The target is a DUF1904 domain-containing protein from Shewanella.

Target sequence: MPHIRVSGIPEAAVATLSIDLLKALADICQAKPESFILDWINSNSYRDGDQIKDIAQVEVLWFPKDPETHHRAQTVIREALLKVYPGLKHVIVMFRELEPSTYYKDGQHY

Starting antibody Fv: VH: QVQLQESGPGLVKPSQTLSLTCTVSGYLNVNLGMWNWIRQHPGKGLEWIGYINQNGATNYNPSLKSRVTISRDTSKNQFSLKLSSVTAADTAVYYCARFAVGSDYWGQGTLVTVSS VL: DVVMTQSPLSLPVTLGQPASISCRSSQSPLDDYGNSVLEWFQQRPGQSPRLLIYGRYYRASGVPDRFSGSGSGTDFTLKISRVEAEDVGVYYCYQMREFLTTFGQGTKLEIK

The predicted pose of the binder on its target:
């Protein structure tokens, strides 16, 4: 079950993402949109004492994927963010690989 | 199952305000996403007019900005275009649209003629 | 302002032959503040436009695999590997960057 965590944009923009982004990612993974969890992360980022307001950060936690899947997923994520919050200077997408035997849902692992 | 439909007068007199409404039906809500107006002059290409986003903020084509207002009515699930002080040069097919990732939604287009 | 310049503006093609359409963004690297959205749209005669290519490379749902996109920096290309009769229409490149959306002038594809 992929987990997508977004920070650096307003909650309303993340709610908008949930309409189409999860379907697009599910198509890439040949999975159902219901297998995806999208979280808005309420956080403030700083550099040299100033709040950063034009960088979005996206953390994707999922099972192993090949490089083409990563490239397509980050493209879909980046474009979706720009289409809900076009003032972004940078969109950062990080993929974290989950180990199936250590990922539990309702008491069972994969 | 998402449909966009333009409505409004097909004929507008010079110096008046062109007013169009896009009705959104299906699962999408106008307070989510970015909602666009685009026009196409007879025999010409597409010209972006502007959008309204989920926060109600607008951005307009600089060439039209002084004459354009885009607004929304969430209770009717609609967003609207007003273009003031029209001339014959504003005769075009007007489209409403939402651009999603990997997919898009367009109205059918409505011809607006500016003529005496 | 951003200008998207397409070449050619008129493209007569023999049925079954390849076609290639170029698009160039006027934005210099010094004026680039980050990401942009780069897409291609098709408008068949008498119809509303539809998305063909998103993310520079990826076909939208229902788009045949004879369509492909490529490019980097300010230069982008749409290719049709074998033109079919239903491909007649006008093709637009599209950029959304910062707060502005810009279409190219369009390329009219016709069968010779």
């Amino acid at each position: 079950m992929p987990h997508i965590r977004v920070s650096g944009i307003p909650e309303a923009a993340v709610a908008t993402l949930s309409i189409d982004l999860l379907k697009a990612l599910a198509d890439i993974c040949q999975a159902k949109p219901e297998s995806f969890i999208l979280d808005w992360i309420n956080s403030n980022s700083y550099r040299d004492g100033d709040q950063i307001k034009d960088i979005a950060q996206v953390e994707v936690l999922w099972f192993p994927k090949d490089p083409e899947t990563h490239h397509r997923a980050q493209t879909v994520i980046r474009e979706a963010l720009l289409k809900v919050y076009p003032g972004l200077k940078h969109v950062i997408v990080m993929f974290r690989e989950l180990e199936p035997s250590t990922y539990y849902k309702d008491g069972q692992h994969y | 199952q998402v449909q966009l439909q333009e409505s409004g007068p097909g004929l507008v007199k010079p110096s008046q305000t062109l007013s169009l409404t896009c009705t959104v039906s299906g699962y999408l809500n106008v307070n989510l996403g970015m909602w666009n107006w685009i026009r196409q002059h007879p025999g010409k290409g597409l010209e972006w007019i502007g959008y309204i986003n989920q926060n109600g903020a607008t951005n307009y084509n600089p060439s039209l900005k002084s004459r354009v207002t885009i607004s929304r009515d969430t209770s009717k699930n609609q967003f609207s275009l007003k273009l003031s002080s029209v001339t014959a040069a504003d005769t075009a097919v007007y489209y409403c649209a939402r651009f999603a990732v990997g997919s898009d939604y367009w109205g059918q287009g409505t011809l607006v003629t500016v003529s005496s | 302002d951003v200008v998207m310049t397409q070449s050619p503006l008129s493209l007569p093609v023999t049925l079954g032959q390849p076609a290639s359409i170029s698009c160039r963004s006027s934005q210099s690297p010094l004026d680039d503040y980050g990401n942009s959205v780069l897409e291609w749209f098709q408008q068949r005669p008498g119809q509303s436009p539809r998305l063909l290519i998103y993310g520079r490379y990826y076909r939208a749902s229902g788009v045949p695999d004879r369509f492909s996109g490529s490019g980097s920096g300010t230069d982008f290309t749409l290719k049709i590997s074998r033109v079919e009769a239903e491909d007649v229409g006008v093709y637009y490149c599209y950029q959304m960057r910062e707060f502005l959306t810009t279409f190219g002038q369009g390329t009219k594809l016709e069968i010779k």

All structures and binding effects here are computed, not measured.

Could L:Glu98Asp cost the binder some of its predicted grip? No, the grip stays about as before. (H: and L: mark the heavy and light chains, each numbered sequentially; unprefixed residues are the target's.) In CDR-L3, L:Glu98 only grazes Pro86, and the shorter aspartate makes no steady contact, so little seems at stake. The starting design remains the parent.

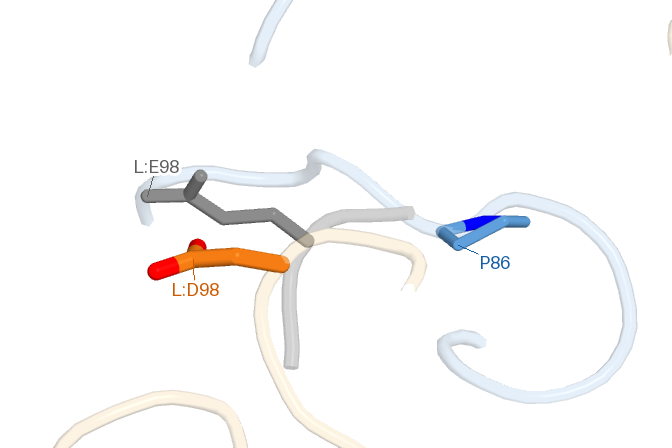
L:Glu98Asp beside Pro86, with old side chains gray, new ones orange and target residues blue. Here and below, any dashes link polar atoms that lie close in one sampled model; some don't hold up in repeat predictions, and the text doesn't count them.

Would H:Leu32His with H:Phe99Met tighten or loosen the modelled grip? Tighten it, and this mutant becomes the parent. In CDR-H1, leucine packs against Ile19 alone; histidine keeps that contact, adds Ala15 and Thr16, and hydrogen-bonds to Thr16. Position H:99 in CDR-H3 just brushes Lys83 either way. A ring that both packs and bonds is the likelier contributor, though the edits are not separated.

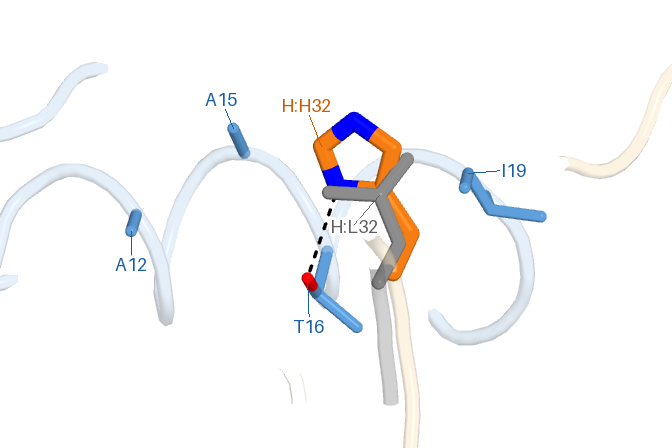
H:Leu32His with Ala15, Thr16 and Ile19.

If L:Val37Ile and L:Glu98Gly go in, does predicted binding go down? No, it goes up, and both are kept. In CDR-L1, isoleucine meets Glu79, Leu82 and Lys83 just as valine does, perhaps more snugly, while glycine, like glutamate, skims Pro86. The framework residue L:Tyr54 gains a hydrogen bond to Arg72. Neither edit can claim the credit alone.

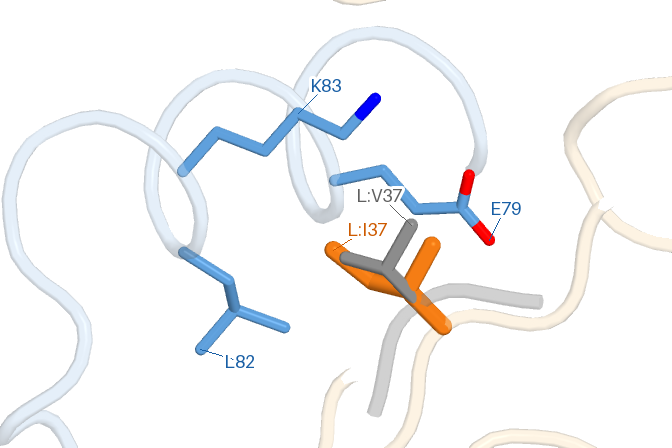
L:Val37Ile with Glu79, Leu82 and Lys83.

Were the binder to carry H:Asn53Leu, how would it fare against the target? Likely better than the parent, which it replaces. The CDR-H2 asparagine has no steady partner, whereas leucine packs on Pro86, whose nonpolar ring plausibly suits a hydrophobic neighbour. A backbone hydrogen bond from L:Ser36 to Arg78 also appears.

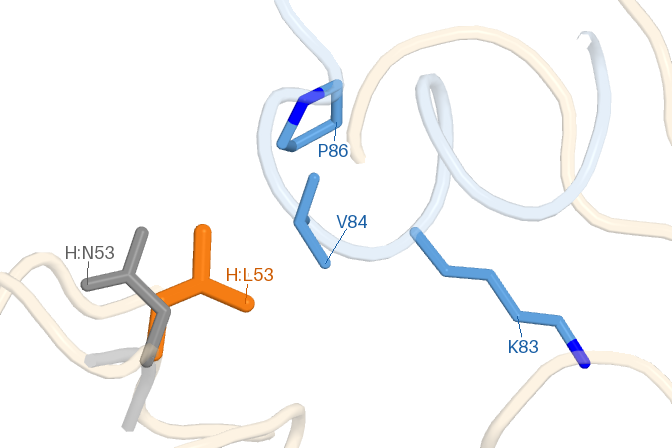
H:Asn53Leu near Lys83, Val84 and Pro86.

Is predicted binding better after L:Asn35Leu, or not? Not better; it is about unchanged, so the parent stays. This CDR-L1 asparagine rests on Leu82, and leucine extends the contact to Lys89 and His90. However, the L:Ser36 bond to Arg78 disappears, possibly cancelling the gain.

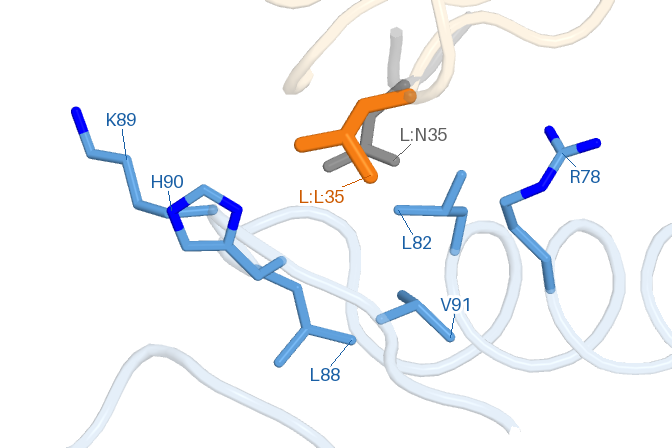
L:Asn35Leu with Arg78, Leu82, Lys89 and His90.

Is the combination of H:Val101Leu, L:Tyr54Leu and L:Gly98Asp neutral for binding? No, it is predicted to be highly detrimental and is dropped. In CDR-H3, leucine keeps valine's contacts with Val76 and Ala80 but trades Asp20 for Leu21 and Ala24. Leucine at L:54 cannot make tyrosine's hydrogen bond to Arg72 and hardly reaches Val76. Aspartate at L:98 has no steady contact and was tolerated earlier, so suspicion falls on the two leucines.

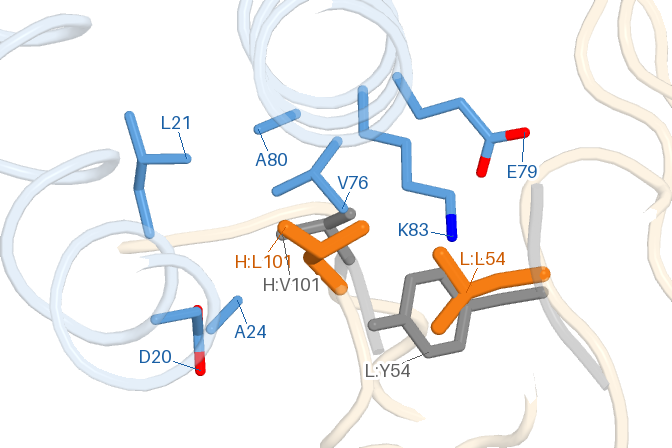
H:Val101Leu and L:Tyr54Leu with Asp20, Leu21, Ala24, Val76 and Ala80.

Could H:Leu28Arg, L:Tyr33Thr and L:Tyr58Lys together cost the binder some grip? Yes, the modelled grip loosens greatly, and the parent stands. In CDR-L2, L:Tyr58 hydrogen-bonds to His71 and lies against Arg72 and Thr75; lysine abandons all three for Ile28 and a salt bridge with Asp27. Threonine at L:33 loses Lys89, while arginine at H:28 leans more on Ile19. Nearby, H:His32 loses packing on Ala15 and Thr16. The new salt bridge apparently cannot repay these losses.

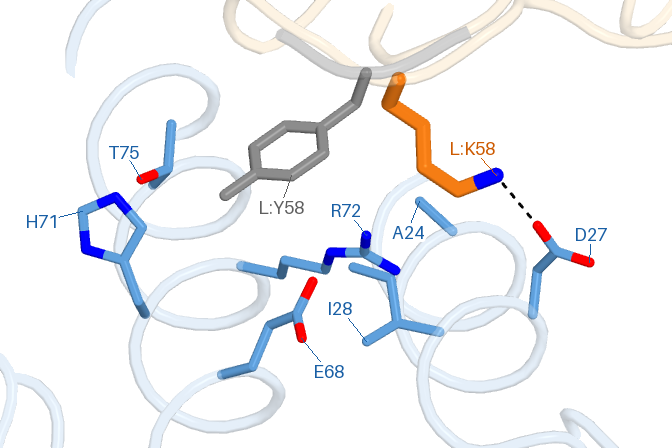
L:Tyr58Lys with Asp27, Ile28, His71, Arg72 and Thr75.

Would H:Met99Glu, H:Val101Lys and L:Asn35Asp tighten or loosen the predicted grip? Loosen it severely, so none is kept. The old residues brush Lys83, pack on Asp20, Val76 and Ala80, and touch Leu82, respectively. The mutant cannot be placed reliably on the target, leaving its contacts unknown. Burying lysine's charge against Val76 and Ala80 is one plausible cause.

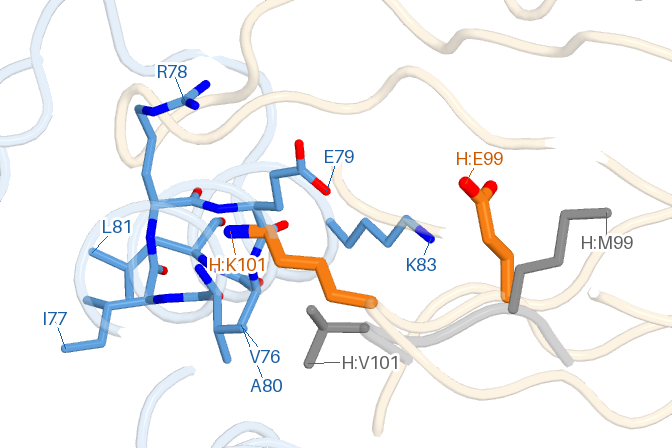
H:Val101Lys and H:Met99Glu, laid onto the parent's pose, near Val76, Ala80 and Lys83.

With L:Asp32Ser and L:Tyr33Asp, does predicted binding go down? No, it holds roughly steady, and the parent is retained. Position L:32 has no steady contact before or after. Aspartate at L:33 only grazes Lys89, where tyrosine packs, and L:Tyr58 loses its bond to His71. Neither interaction seems essential by itself.

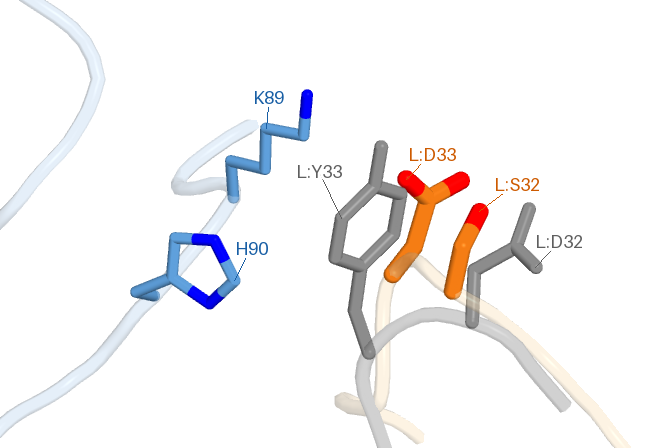
L:Tyr33Asp and L:Asp32Ser near Lys89 and His90.

How would a binder carrying H:Gly102Ala, L:Tyr33Asp and L:Asn35Leu fare? Likely better than the parent, and all three are carried forward. Alanine brings a CDR-H3 position with no steady contact just within reach of Ala24. Aspartate gives up tyrosine's contact with Lys89, which leucine takes over in place of asparagine's contact with Leu82; the L:Ser36 bond to Arg78 goes. Both light-chain edits appeared in neutral mutants, hinting at the alanine or the combination, but the contacts do not explain the gain.

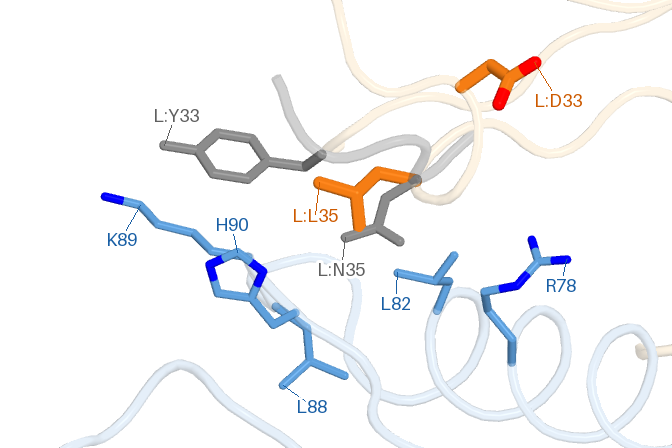
L:Asn35Leu and L:Tyr33Asp with Arg78, Leu82 and Lys89.

Is modelled binding better after H:Arg98Asn, or not? No, it is worse, and the arginine stays. It forms a salt bridge from CDR-H3 to Asp20, which the short, neutral asparagine scarcely reaches. H:Val101 also loses Asp20. Contacts gained elsewhere do not compensate, suggesting that the charge pair matters.

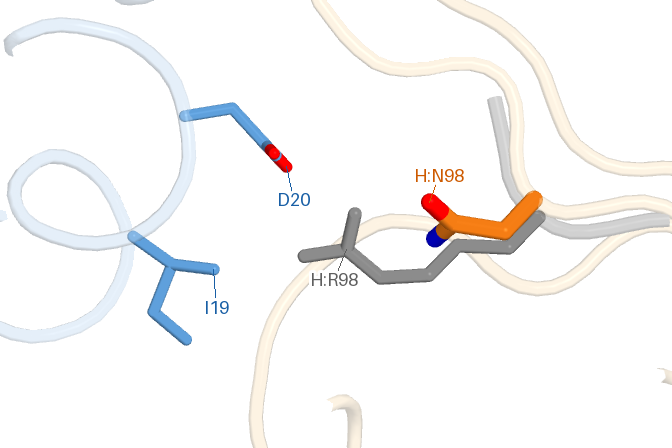
H:Arg98Asn beside Ile19 and Asp20.

Are H:Tyr51Asn, L:Leu35Thr and L:Gly55Asp together a neutral change? No, they are predicted to harm binding badly and are discarded. In the parent, H:Tyr51 skims Pro86, L:Leu35 packs on Lys89, and the backbone of L:Gly55 in CDR-L2 hydrogen-bonds to Glu79. No trustworthy pose emerges for the mutant. Aspartate might crowd and repel Glu79, though it is not tested alone.

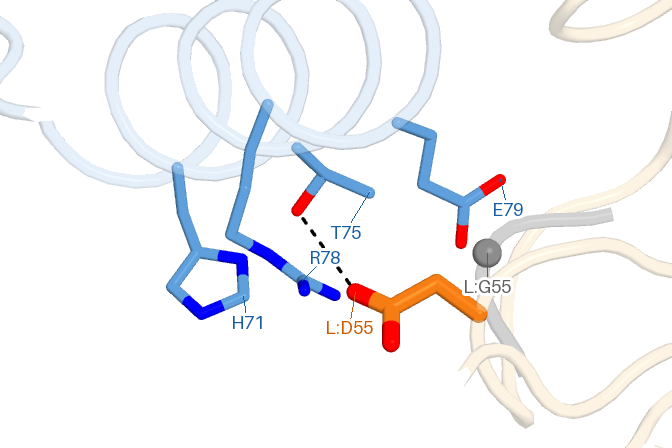
L:Gly55Asp near Thr75, Arg78 and Glu79.

Could H:Ala100Met, L:Leu35Phe and L:Gly55Leu cost the binder some grip? Yes, the computed grip loosens sharply, and the parent is kept. Methionine retains alanine's backbone bond to Lys83 but packs on Thr16 and Ile19 instead of Asp20. Phenylalanine leaves Lys89 for Arg78 and Leu82, and leucine at L:55 replaces the backbone bond to Glu79 with packing on Val76 and Glu79. The binder shifts, breaking the bonds of H:Tyr27 to Lys23 and H:His32 to Thr16. The larger side chains may simply lack room.

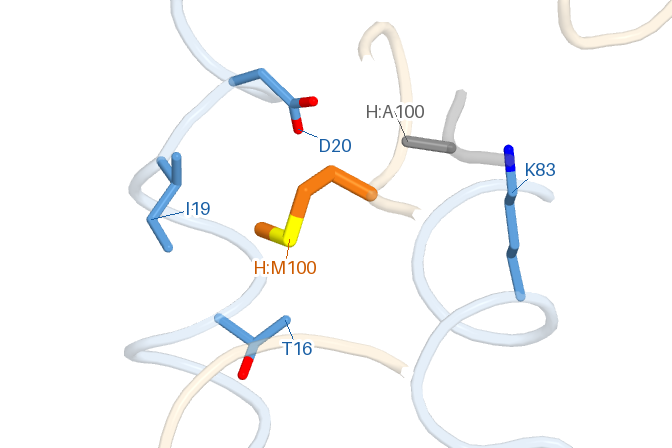
H:Ala100Met with Thr16, Ile19, Asp20 and Lys83.

Would H:Asn31Arg with L:Tyr58Arg tighten or loosen the predicted grip? Loosen it greatly, so neither is adopted. Position H:31 in CDR-H1 merely goes from grazing Thr16 to grazing Ala12. Arginine at L:58 gives up His71, Arg72 and Thr75 for Val76, and the binder again shifts, losing the bonds to Lys23 and Thr16. Like lysine earlier, it may be a poor substitute for a ring beside the positive Arg72, although neither is tried alone.

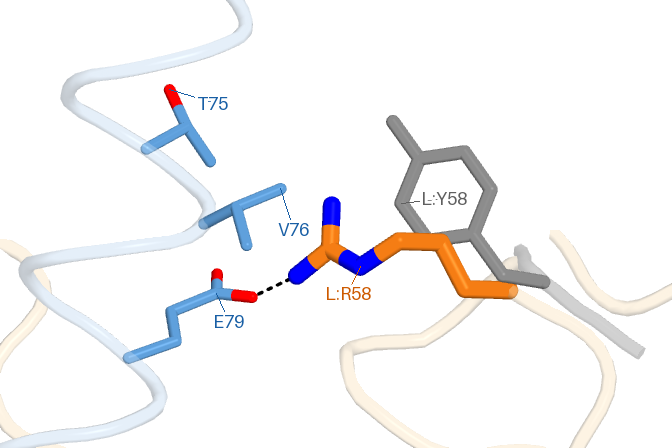
L:Tyr58Arg near Thr75, Val76 and Glu79, with the parent laid onto the mutant's pose.

If L:Phe99Tyr is introduced, does predicted binding go down? No, it stays about level, and the parent is unchanged. Either ring in CDR-L3 packs on Pro86 and Gly87, so the hydroxyl seems to add little.

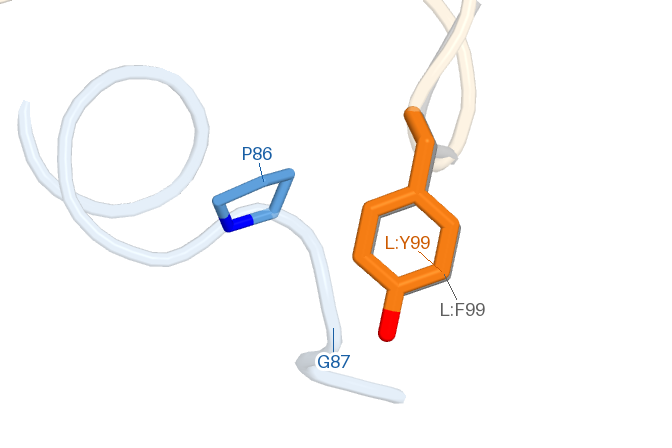
L:Phe99Tyr against Pro86 and Gly87.

The best design carries H:Leu32His, H:Asn53Leu, H:Phe99Met, H:Gly102Ala, L:Tyr33Asp, L:Asn35Leu, L:Val37Ile and L:Glu98Gly. It is predicted to bind far better than the start, with a confidently modelled interface.

Final sequence: VH: QVQLQESGPGLVKPSQTLSLTCTVSGYLNVNHGMWNWIRQHPGKGLEWIGYILQNGATNYNPSLKSRVTISRDTSKNQFSLKLSSVTAADTAVYYCARMAVASDYWGQGTLVTVSS VL: DVVMTQSPLSLPVTLGQPASISCRSSQSPLDDDGLSILEWFQQRPGQSPRLLIYGRYYRASGVPDRFSGSGSGTDFTLKISRVEAEDVGVYYCYQMRGFLTTFGQGTKLEIK

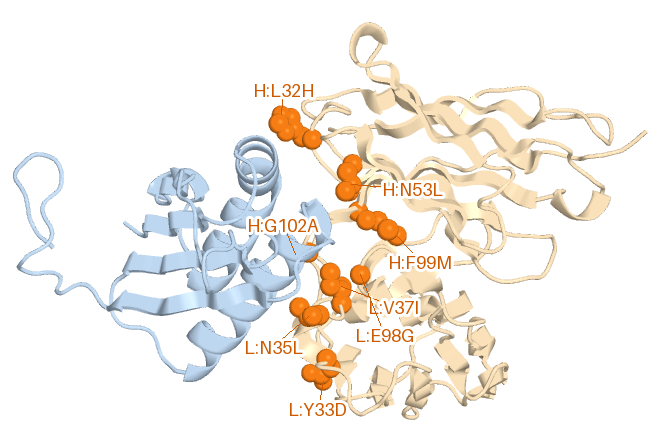
The final complex, with the target pale blue, the binder pale orange and changed side chains as orange spheres.

Against this largely helical site, the predictions favor arginine at H:98 to pair with Asp20, histidine at H:32 for Thr16 and Ile19, and leucine at H:53 on Pro86, with an aromatic ring at L:99 alongside. They favor compact hydrophobic residues at H:101 and L:37 for the stretch from Val76 to Lys83, and tyrosines at L:54 and L:58 around Arg72. Lys83 remains held by a salt bridge from L:Glu39 and the backbone of H:Ala100. Positions L:32, L:33 and L:98 appear more forgiving.

The predictions disfavor removing the Asp20 salt bridge. Less certainly, since these edits came in groups, they argue against enlarging H:Ala100 or L:Gly55, putting bulk or charge at H:101, and replacing L:Tyr54 with leucine or L:Tyr58 with a positive side chain.